User: The target is the MIT domain-containing protein from Patescibacteria bacterium, possibly just one domain of it: MEIETGKFKKARQLDTILEKADQEKDPKRAIDYYLEAFSFITRNNFELERKDEIKNKIKALQARIELGIPSDKS

The starting binder is a nanobody, numbered sequentially along its chain: DVQLQESGGGSVQAGGSLTLSCTASGLTSSDTRMGWYRQAPGKERELIATIFDDGSPEYKDSVQGRFIITRDNTGDNTKSTVTLQMNRLKPEDTAVYYCNTRDYLTRENTWGQGTRVTVSS

In silico complex, binder last:
Amino acid sequence: MEIETGKFKKARQLDTILEKADQEKDPKRAIDYYLEAFSFITRNNFELERKDEIKNKIKALQARIELGIPSDKS
Amino acid sequence: DVQLQESGGGSVQAGGSLTLSCTASGLTSSDTRMGWYRQAPGKERELIATIFDDGSPEYKDSVQGRFIITRDNTGDNTKSTVTLQMNRLKPEDTAVYYCNTRDYLTRENTWGQGTRVTVSS
């Protein structure tokens, strides 16, 4: 119960960060939130399977920023 | 510390080709974007090609279709070599070309010293 309660609180904190990242229209700020989520996962050693998904989002945003390419073609 | 070794610059006539190479060593993780910038005299440095650790390339419109970036990582990911095949070169491609590594998680950048490319008419 106590372990599950602590895990639930961490899951809500992560979801809050990811929701901010997903809603953010500025790609630089979105990367900041995704990096915050990545650090949270690493530091708390939970939901590690989500790291690759977050990395892919960061890579796509970084490419858009650096090359000035419109992102959504498909 | 990450260290970069660039090679392959030089002089070529318009329509010609050159291959640039860059080896990054001392990488602490595989979470890197490597790329080529160039800086022509009197202009700002511009990113022209990138390639991430998974081999996914992206190009500036001005070089798309003429330049090809490829990447070869070592098995332990402490070294990476990127190449930039530059084809159908134009005088406006004349610049100093810089190799760059960026850790896309920590945002740490490392720059090469630059290699000069001169394209004559």

Model: All the structures and binding effects here come from a prediction model, so they are presumably reasonable guesses rather than measurements.

User: Up, down, or flat: predicted binding after D53Q in the binder?

Model: Down. D53, in CDR2, forms a salt bridge with the target's K59, and with glutamine there the model cannot place the binder reliably. Glutamine can still hydrogen-bond but is uncharged, which suggests that the negative charge matters. The starting design remains the incumbent, the best so far.

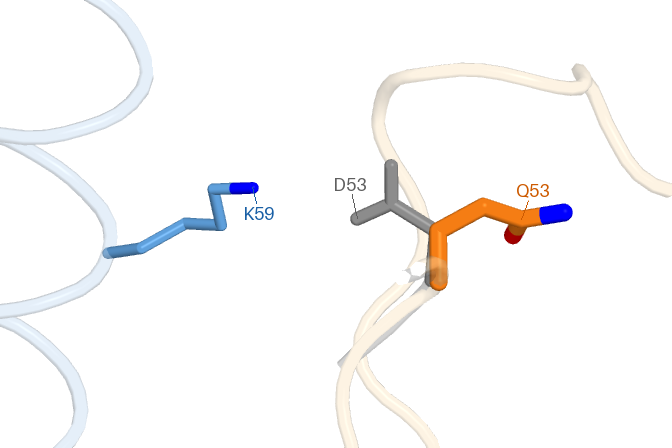
D53Q laid onto the earlier design's pose, with the old side chain in gray, the new one in orange and the target's K59 in blue. Only one of the repeated predictions is pictured each time, with dashes for its possible hydrogen bonds; a bond that most other predictions lack is treated as absent in the text.

User: Is predicted binding lower or higher after D31S?

Model: Lower. D31, in CDR1, pairs with another target lysine, K55. Serine is shorter and neutral, so it cannot replace that salt bridge, which probably explains why the variant's pose becomes uncertain. D31 stays.

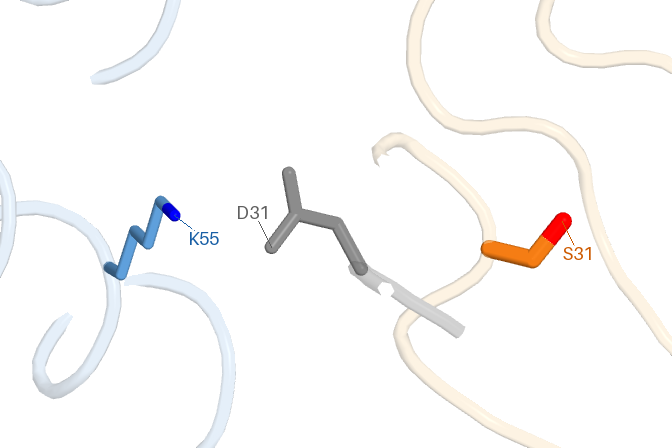
D31S and the target's K55, with the variant laid onto the earlier design's pose.

User: Is the L105F variant expected to bind more tightly than the incumbent?

Model: No, less tightly. L105, in CDR3, rests against the target's L35, F38 and K55, a largely hydrophobic patch. Phenylalanine is hydrophobic too, yet it yields no dependable pose. Its rigid ring may be too bulky for the space, and the substitution is dropped.

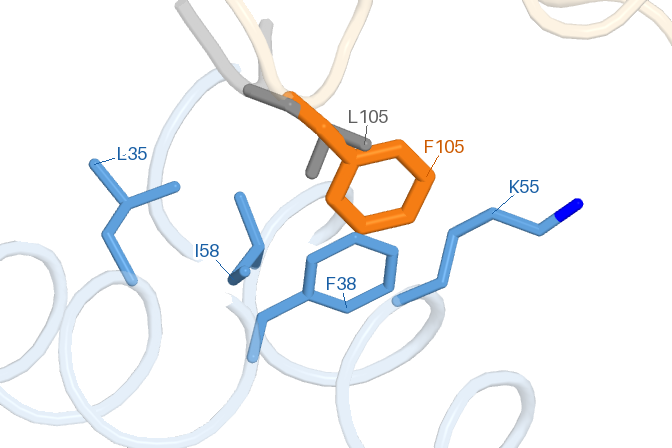
L105F beside the target's L35, F38, K55 and I58.

User: Do D31Y and F52N together improve predicted binding?

Model: No, they make it worse, and the pose is unresolved. D31Y removes the charge facing the target's K55. F52N puts a small polar amide in place of the CDR2 ring that lies across the target's K59, Q62 and A63. Either loss could be responsible, and neither substitution is kept.

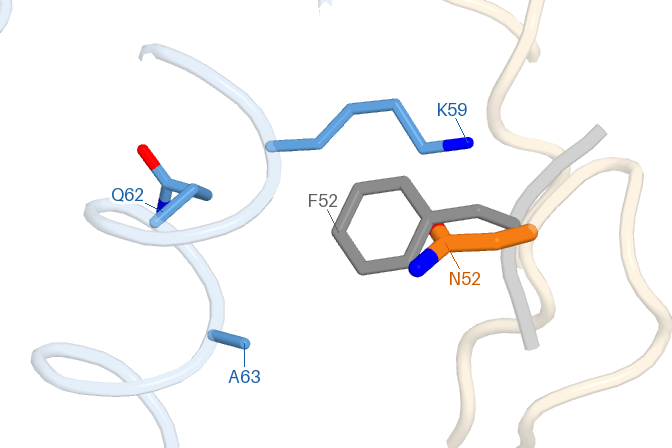
F52N with the target's K59, Q62 and A63.

User: Up, down, or flat: computed binding after E58R with L105I?

Model: Up, and this variant becomes the incumbent. In CDR2, E58 leans on the target's L67, whereas R58 meets A63. I105 keeps leucine's contacts with the target's L35 and F38 but lets go of K55. Arginine may be more welcome than glutamate near the target's acidic E66, or isoleucine may fit the hydrophobic patch better. Since they arrive together, neither can take the credit.

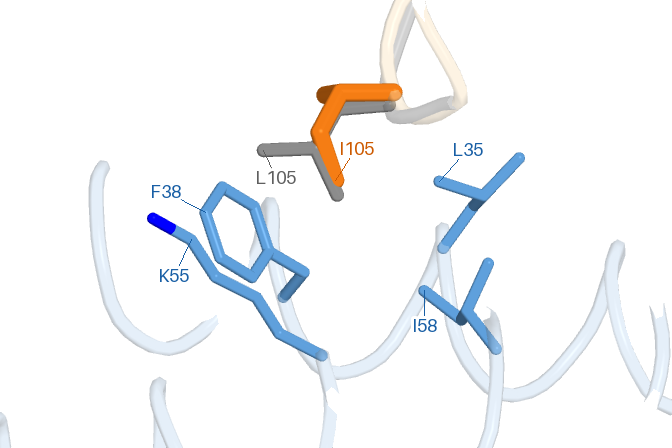
L105I against the target's L35, F38, K55 and I58.

User: Is modelled binding lower or higher after T50R with I105V?

Model: Much lower, with no trustworthy pose. T50, in CDR2, only grazes the target's E66, and arginine might crowd that spot despite its complementary charge. Valine is a carbon smaller than isoleucine and may fall short of the target's L35 and F38. The two effects cannot be separated, and the incumbent stands.

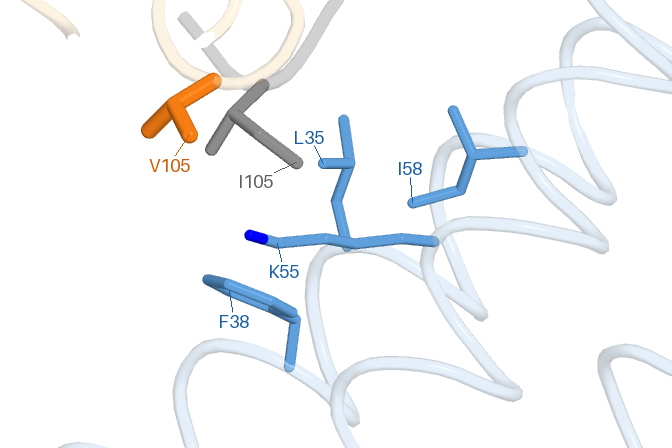
I105V laid onto the earlier design's pose, near the target's L35, F38, K55 and I58.

User: Is the Y104Q variant predicted to bind more tightly than the incumbent?

Model: No, far less tightly. Y104, in CDR3, covers the target's K55, I58 and K59. Lysines have long hydrocarbon stems, so this surface can suit an aromatic ring despite its charges. Glutamine probably offers too little nonpolar area, and the model finds no clear placement. Tyrosine stays.

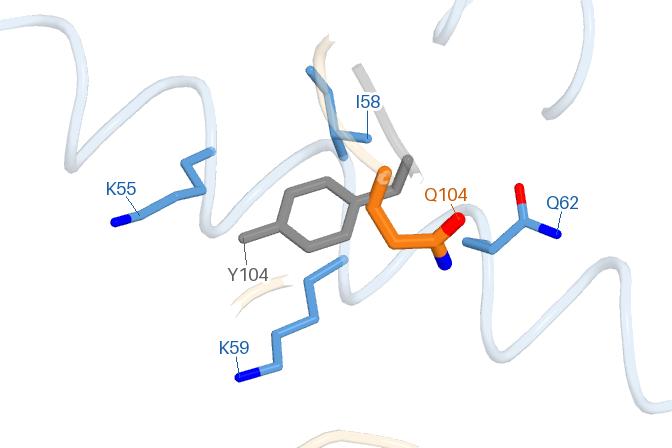
Y104Q with the target's K55, I58, K59 and Q62.

User: Do Y104E and R107F together improve expected binding?

Model: No, they make it much worse and leave the pose in doubt. Glutamate might seem a match for the target's lysines, but it gives up the tyrosine ring. R107, also in CDR3, forms a salt bridge with the target's D32 and touches L35, and phenylalanine could replace only the nonpolar contact. Both substitutions are discarded, though losing the ring may be enough, given Y104Q.

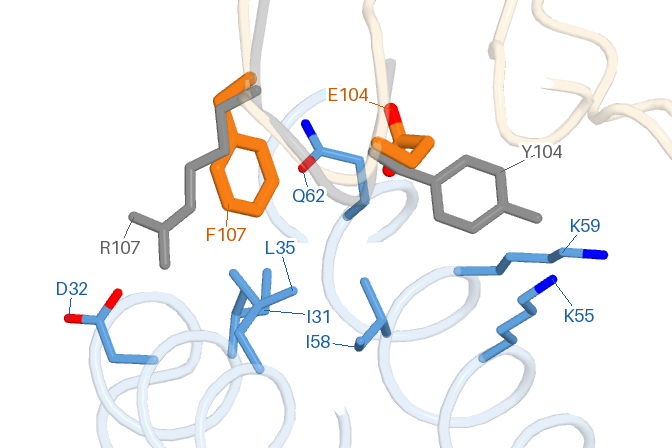
R107F and Y104E laid onto the earlier design's pose, with the target's I31, D32, L35, K55, I58, K59 and Q62.

User: Up, down, or flat: predicted binding after D53Y?

Model: Sharply down, so D53 stays. Tyrosine cannot form the salt bridge with the target's K59, and no reliable pose emerges. An amide and an aromatic ring both fall short here, which points to the charge they both lack.

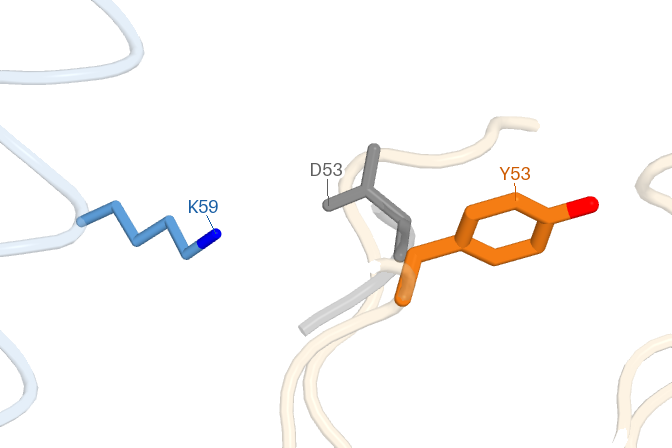
D53Y next to the target's K59.

User: Is computed binding lower or higher after G55L?

Model: Higher, and L55 joins the incumbent. Neither glycine nor leucine at this CDR2 position makes lasting contact with the target. Elsewhere, the binder's F52 picks up the target's A63, while Y104 slips off the target's K55. The contacts do not really explain the gain, though leucine might restrict the loop's flexibility in a useful way.

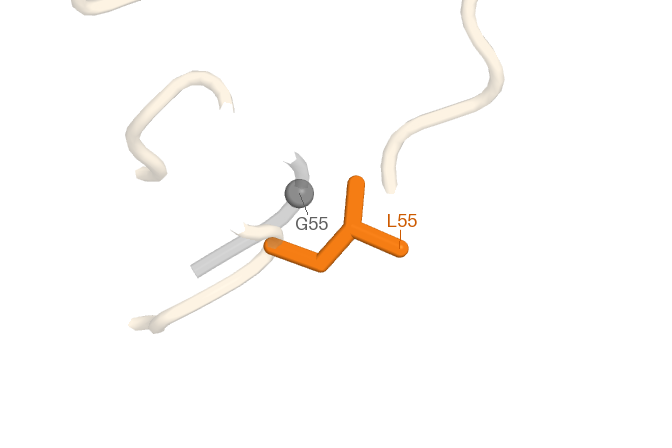
G55L, with no target residue close enough to be drawn.

User: Is the R58Y variant expected to bind more tightly than the incumbent?

Model: No, far less tightly. In the incumbent, R58 lies along the target's A63 and L67, while the tyrosine variant has no settled pose. Glutamate and arginine both manage to contact L67, so a flexible chain may fit where a stiff ring does not. R58 is retained.

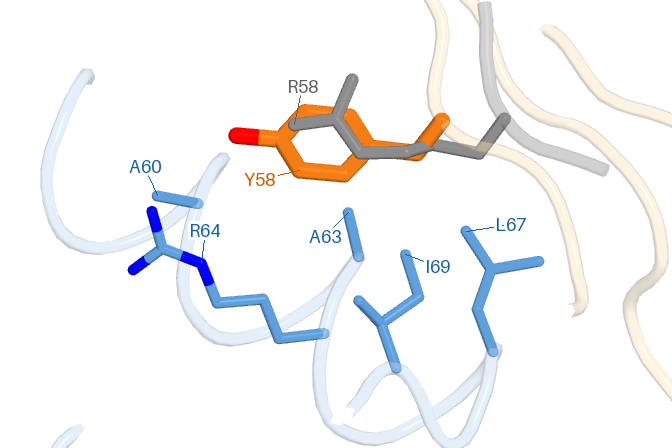
R58Y near the target's A60, A63, R64, L67 and I69.

User: Do R102F and D103N together improve predicted binding?

Model: Yes, greatly, and both CDR3 substitutions are carried forward. R102 touches and hydrogen-bonds to the target's Q62, and F102 keeps the contact without the bond. Position 103 has no consistent target contact before or after. Nearby, R107 trades its salt bridge with the target's D32 for a hydrogen bond to Q62, and I105 leaves the target's L35 and gains K55. The loop may sit better with a ring against Q62 and two charges removed, but the contribution of each substitution is unknown.

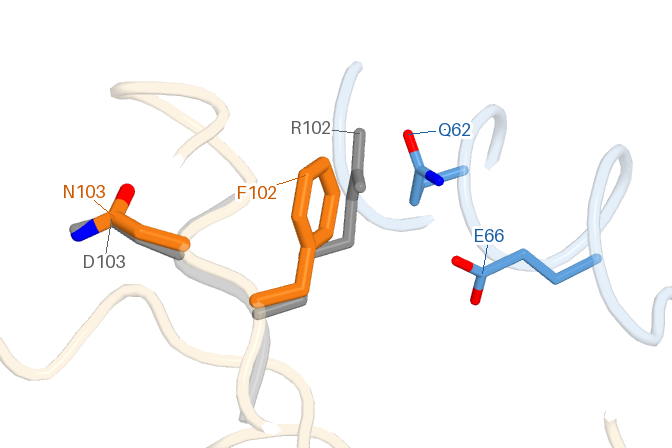
R102F and D103N with the target's Q62 and E66.

User: Up, down, or flat: modelled binding after T50I with F102N?

Model: Down, so neither is adopted. T50 just brushes the target's E66 and L67, whereas I50 presses on A63 and L67. N102 hydrogen-bonds to the target's Q62 in place of the ring's packing. The binder's R33 also bonds to Q62, Y104 regains the target's K55, and R58 moves from L67 to I69, but F52 loses Q62 and A63. The new contacts apparently do not make up for the lost aromatic packing.

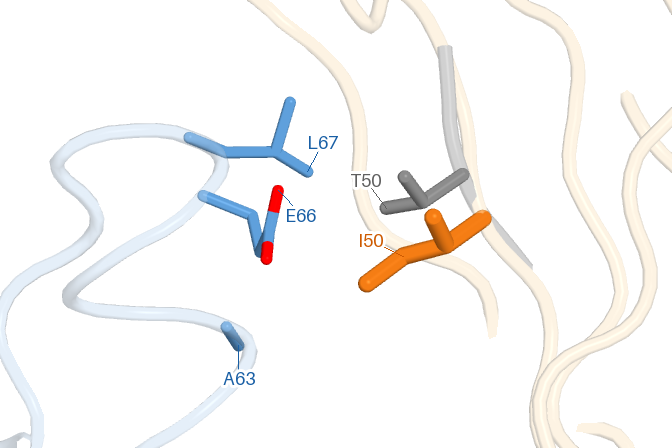
T50I beside the target's A63, E66 and L67.

User: Is predicted binding lower or higher after D31Q with F52D?

Model: Much lower, and the incumbent holds. D31 both touches and pairs with the target's K55, but Q31 has no stable contact. Where F52 spans the target's K59, Q62 and A63, D52 hardly reaches K59. The binder shifts, and its D54 loses a salt bridge with K59. Another acid near that lysine seems a poor exchange for the ring, though D31Q may share the blame.

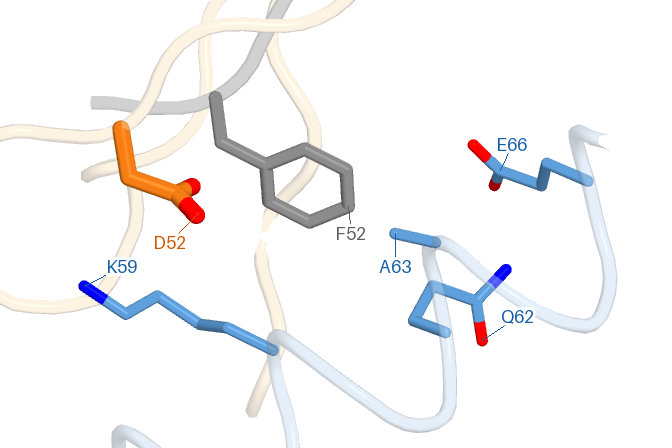
F52D with the target's K59, Q62, A63 and E66.

User: Is the D54T variant predicted to bind more tightly than the incumbent?

Model: No, far less tightly. D54 joins D53 in pairing with the target's K59. With neutral threonine there, the binder's placement becomes unreliable even though D53 remains. This lysine appears to need both CDR2 acids, and D54 stays.

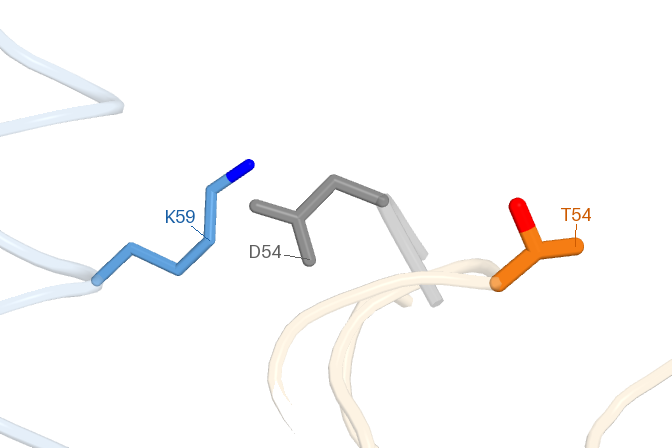
D54T and the target's K59, with the variant laid onto the earlier design's pose.

User: Does R107Y improve computed binding?

Model: No, it makes it much worse and is set aside. R107 rests its stem on the target's L35 and hydrogen-bonds to Q62. Tyrosine can in principle do both jobs, but it gives no credible pose. Arginine's reach, flexibility or charge may be needed, which would also fit the variant containing R107F.

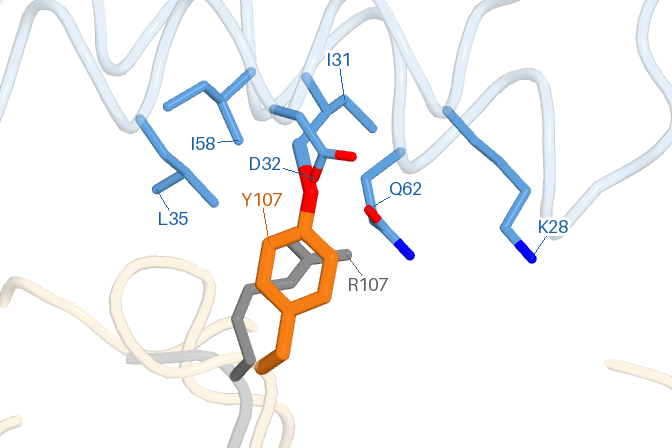
R107Y among the target's K28, I31, D32, L35, I58 and Q62.

User: Up, down, or flat: expected binding after F102E?

Model: Far down, so F102 remains. Glutamate replaces the ring's packing with a hydrogen bond to the target's Q62, but brings a negative charge close to the target's E66. The binder's R107 returns from Q62 to D32 and Y104 regains K55, while F52 loses Q62 and I105 loses K55. Repulsion and lost packing are the likely costs. As with arginine and asparagine here, a hydrogen bond to Q62 accompanies weaker predicted binding than the incumbent's.

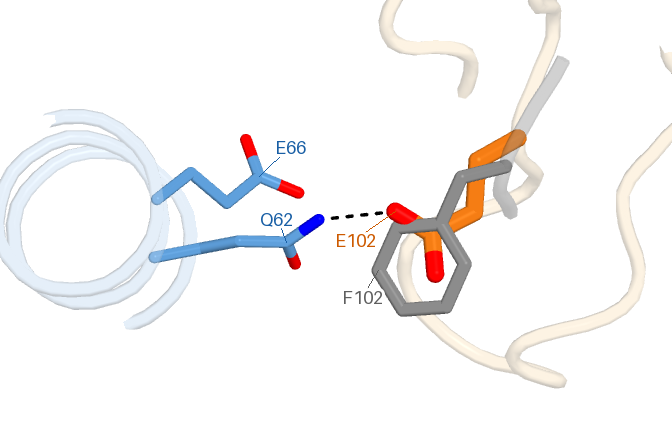
F102E with the target's Q62 and E66.

User: Is modelled binding lower or higher after R33Y?

Model: Much lower, and R33 is kept. This CDR1 arginine forms a salt bridge with the target's E66. Tyrosine touches Q62 and E66 and hydrogen-bonds to the latter, but the binder moves, pulling F52 off the target's Q62 and I105 off K55. A neutral hydrogen bond seems unable to stand in for the charge pair.

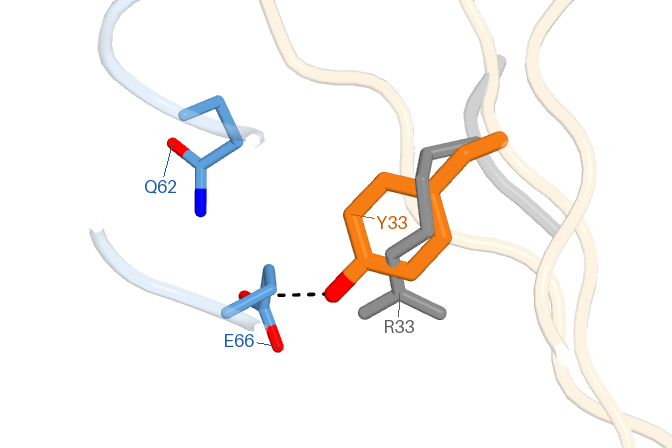
R33Y beside the target's Q62 and E66.

User: Is the variant with Y59E and Y104V expected to bind more tightly than the incumbent?

Model: No, far less tightly, and its pose is undetermined. The binder's Y59, in CDR2, only skims the target's L67, while Y104 lies on the target's I58 and K59. Valine is hydrophobic but probably too small to cover both. That fits the other replacements of Y104, although Y59E may contribute. Neither is kept.

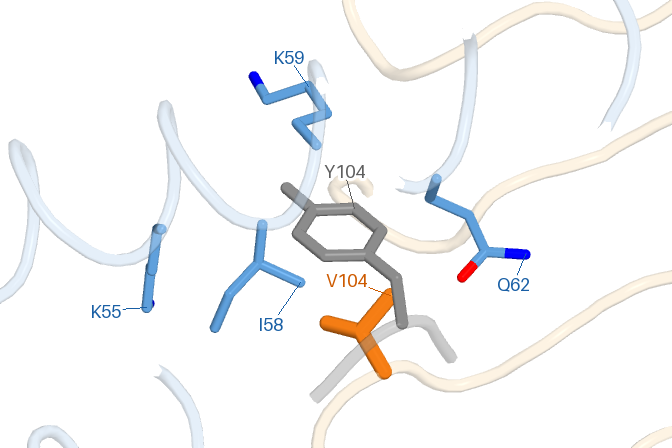
Y104V laid onto the earlier design's pose, with the target's K55, I58, K59 and Q62.

User: Which design comes out best overall?

Model: The one carrying G55L, E58R, R102F, D103N and L105I, which is predicted to bind far better than the start, with a confidently modelled interface: DVQLQESGGGSVQAGGSLTLSCTASGLTSSDTRMGWYRQAPGKERELIATIFDDLSPRYKDSVQGRFIITRDNTGDNTKSTVTLQMNRLKPEDTAVYYCNTFNYITRENTWGQGTRVTVSS

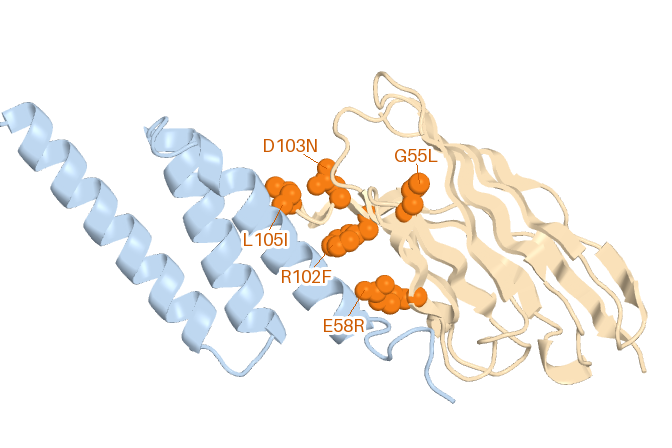
The whole final complex, with the target in pale blue, the binder in pale orange and side chains that differ from the start as orange spheres.

User: What does this target want from a binder?

Model: The predictions favor charge pairs around a packed, mostly helical surface. The binder's D31 meets the target's K55, D53 and D54 share K59, and R33 meets E66. Every variant that neutralizes one of these binder residues fares worse.

For packing, they favor aromatic rings at binder positions 52, 102 and 104, which together cover the target's I58, K59, Q62 and A63. Position 105 suits a mid-sized aliphatic side chain against the target's F38, K55 and I58. Long, flexible arginines suit position 58, beside the target's L67, and position 107, reaching L35 and Q62. The framework's L47 rests on the target's E66 and L67, though no variant tests it. L55 improves predicted binding without steady contact, so loop residues off the interface also deserve attention.

The predictions argue against rings at binder positions 58, 105 and 107, an acid at 102 near the target's E66, and trading the interface's aromatic rings for smaller or polar side chains, even when that adds a hydrogen bond.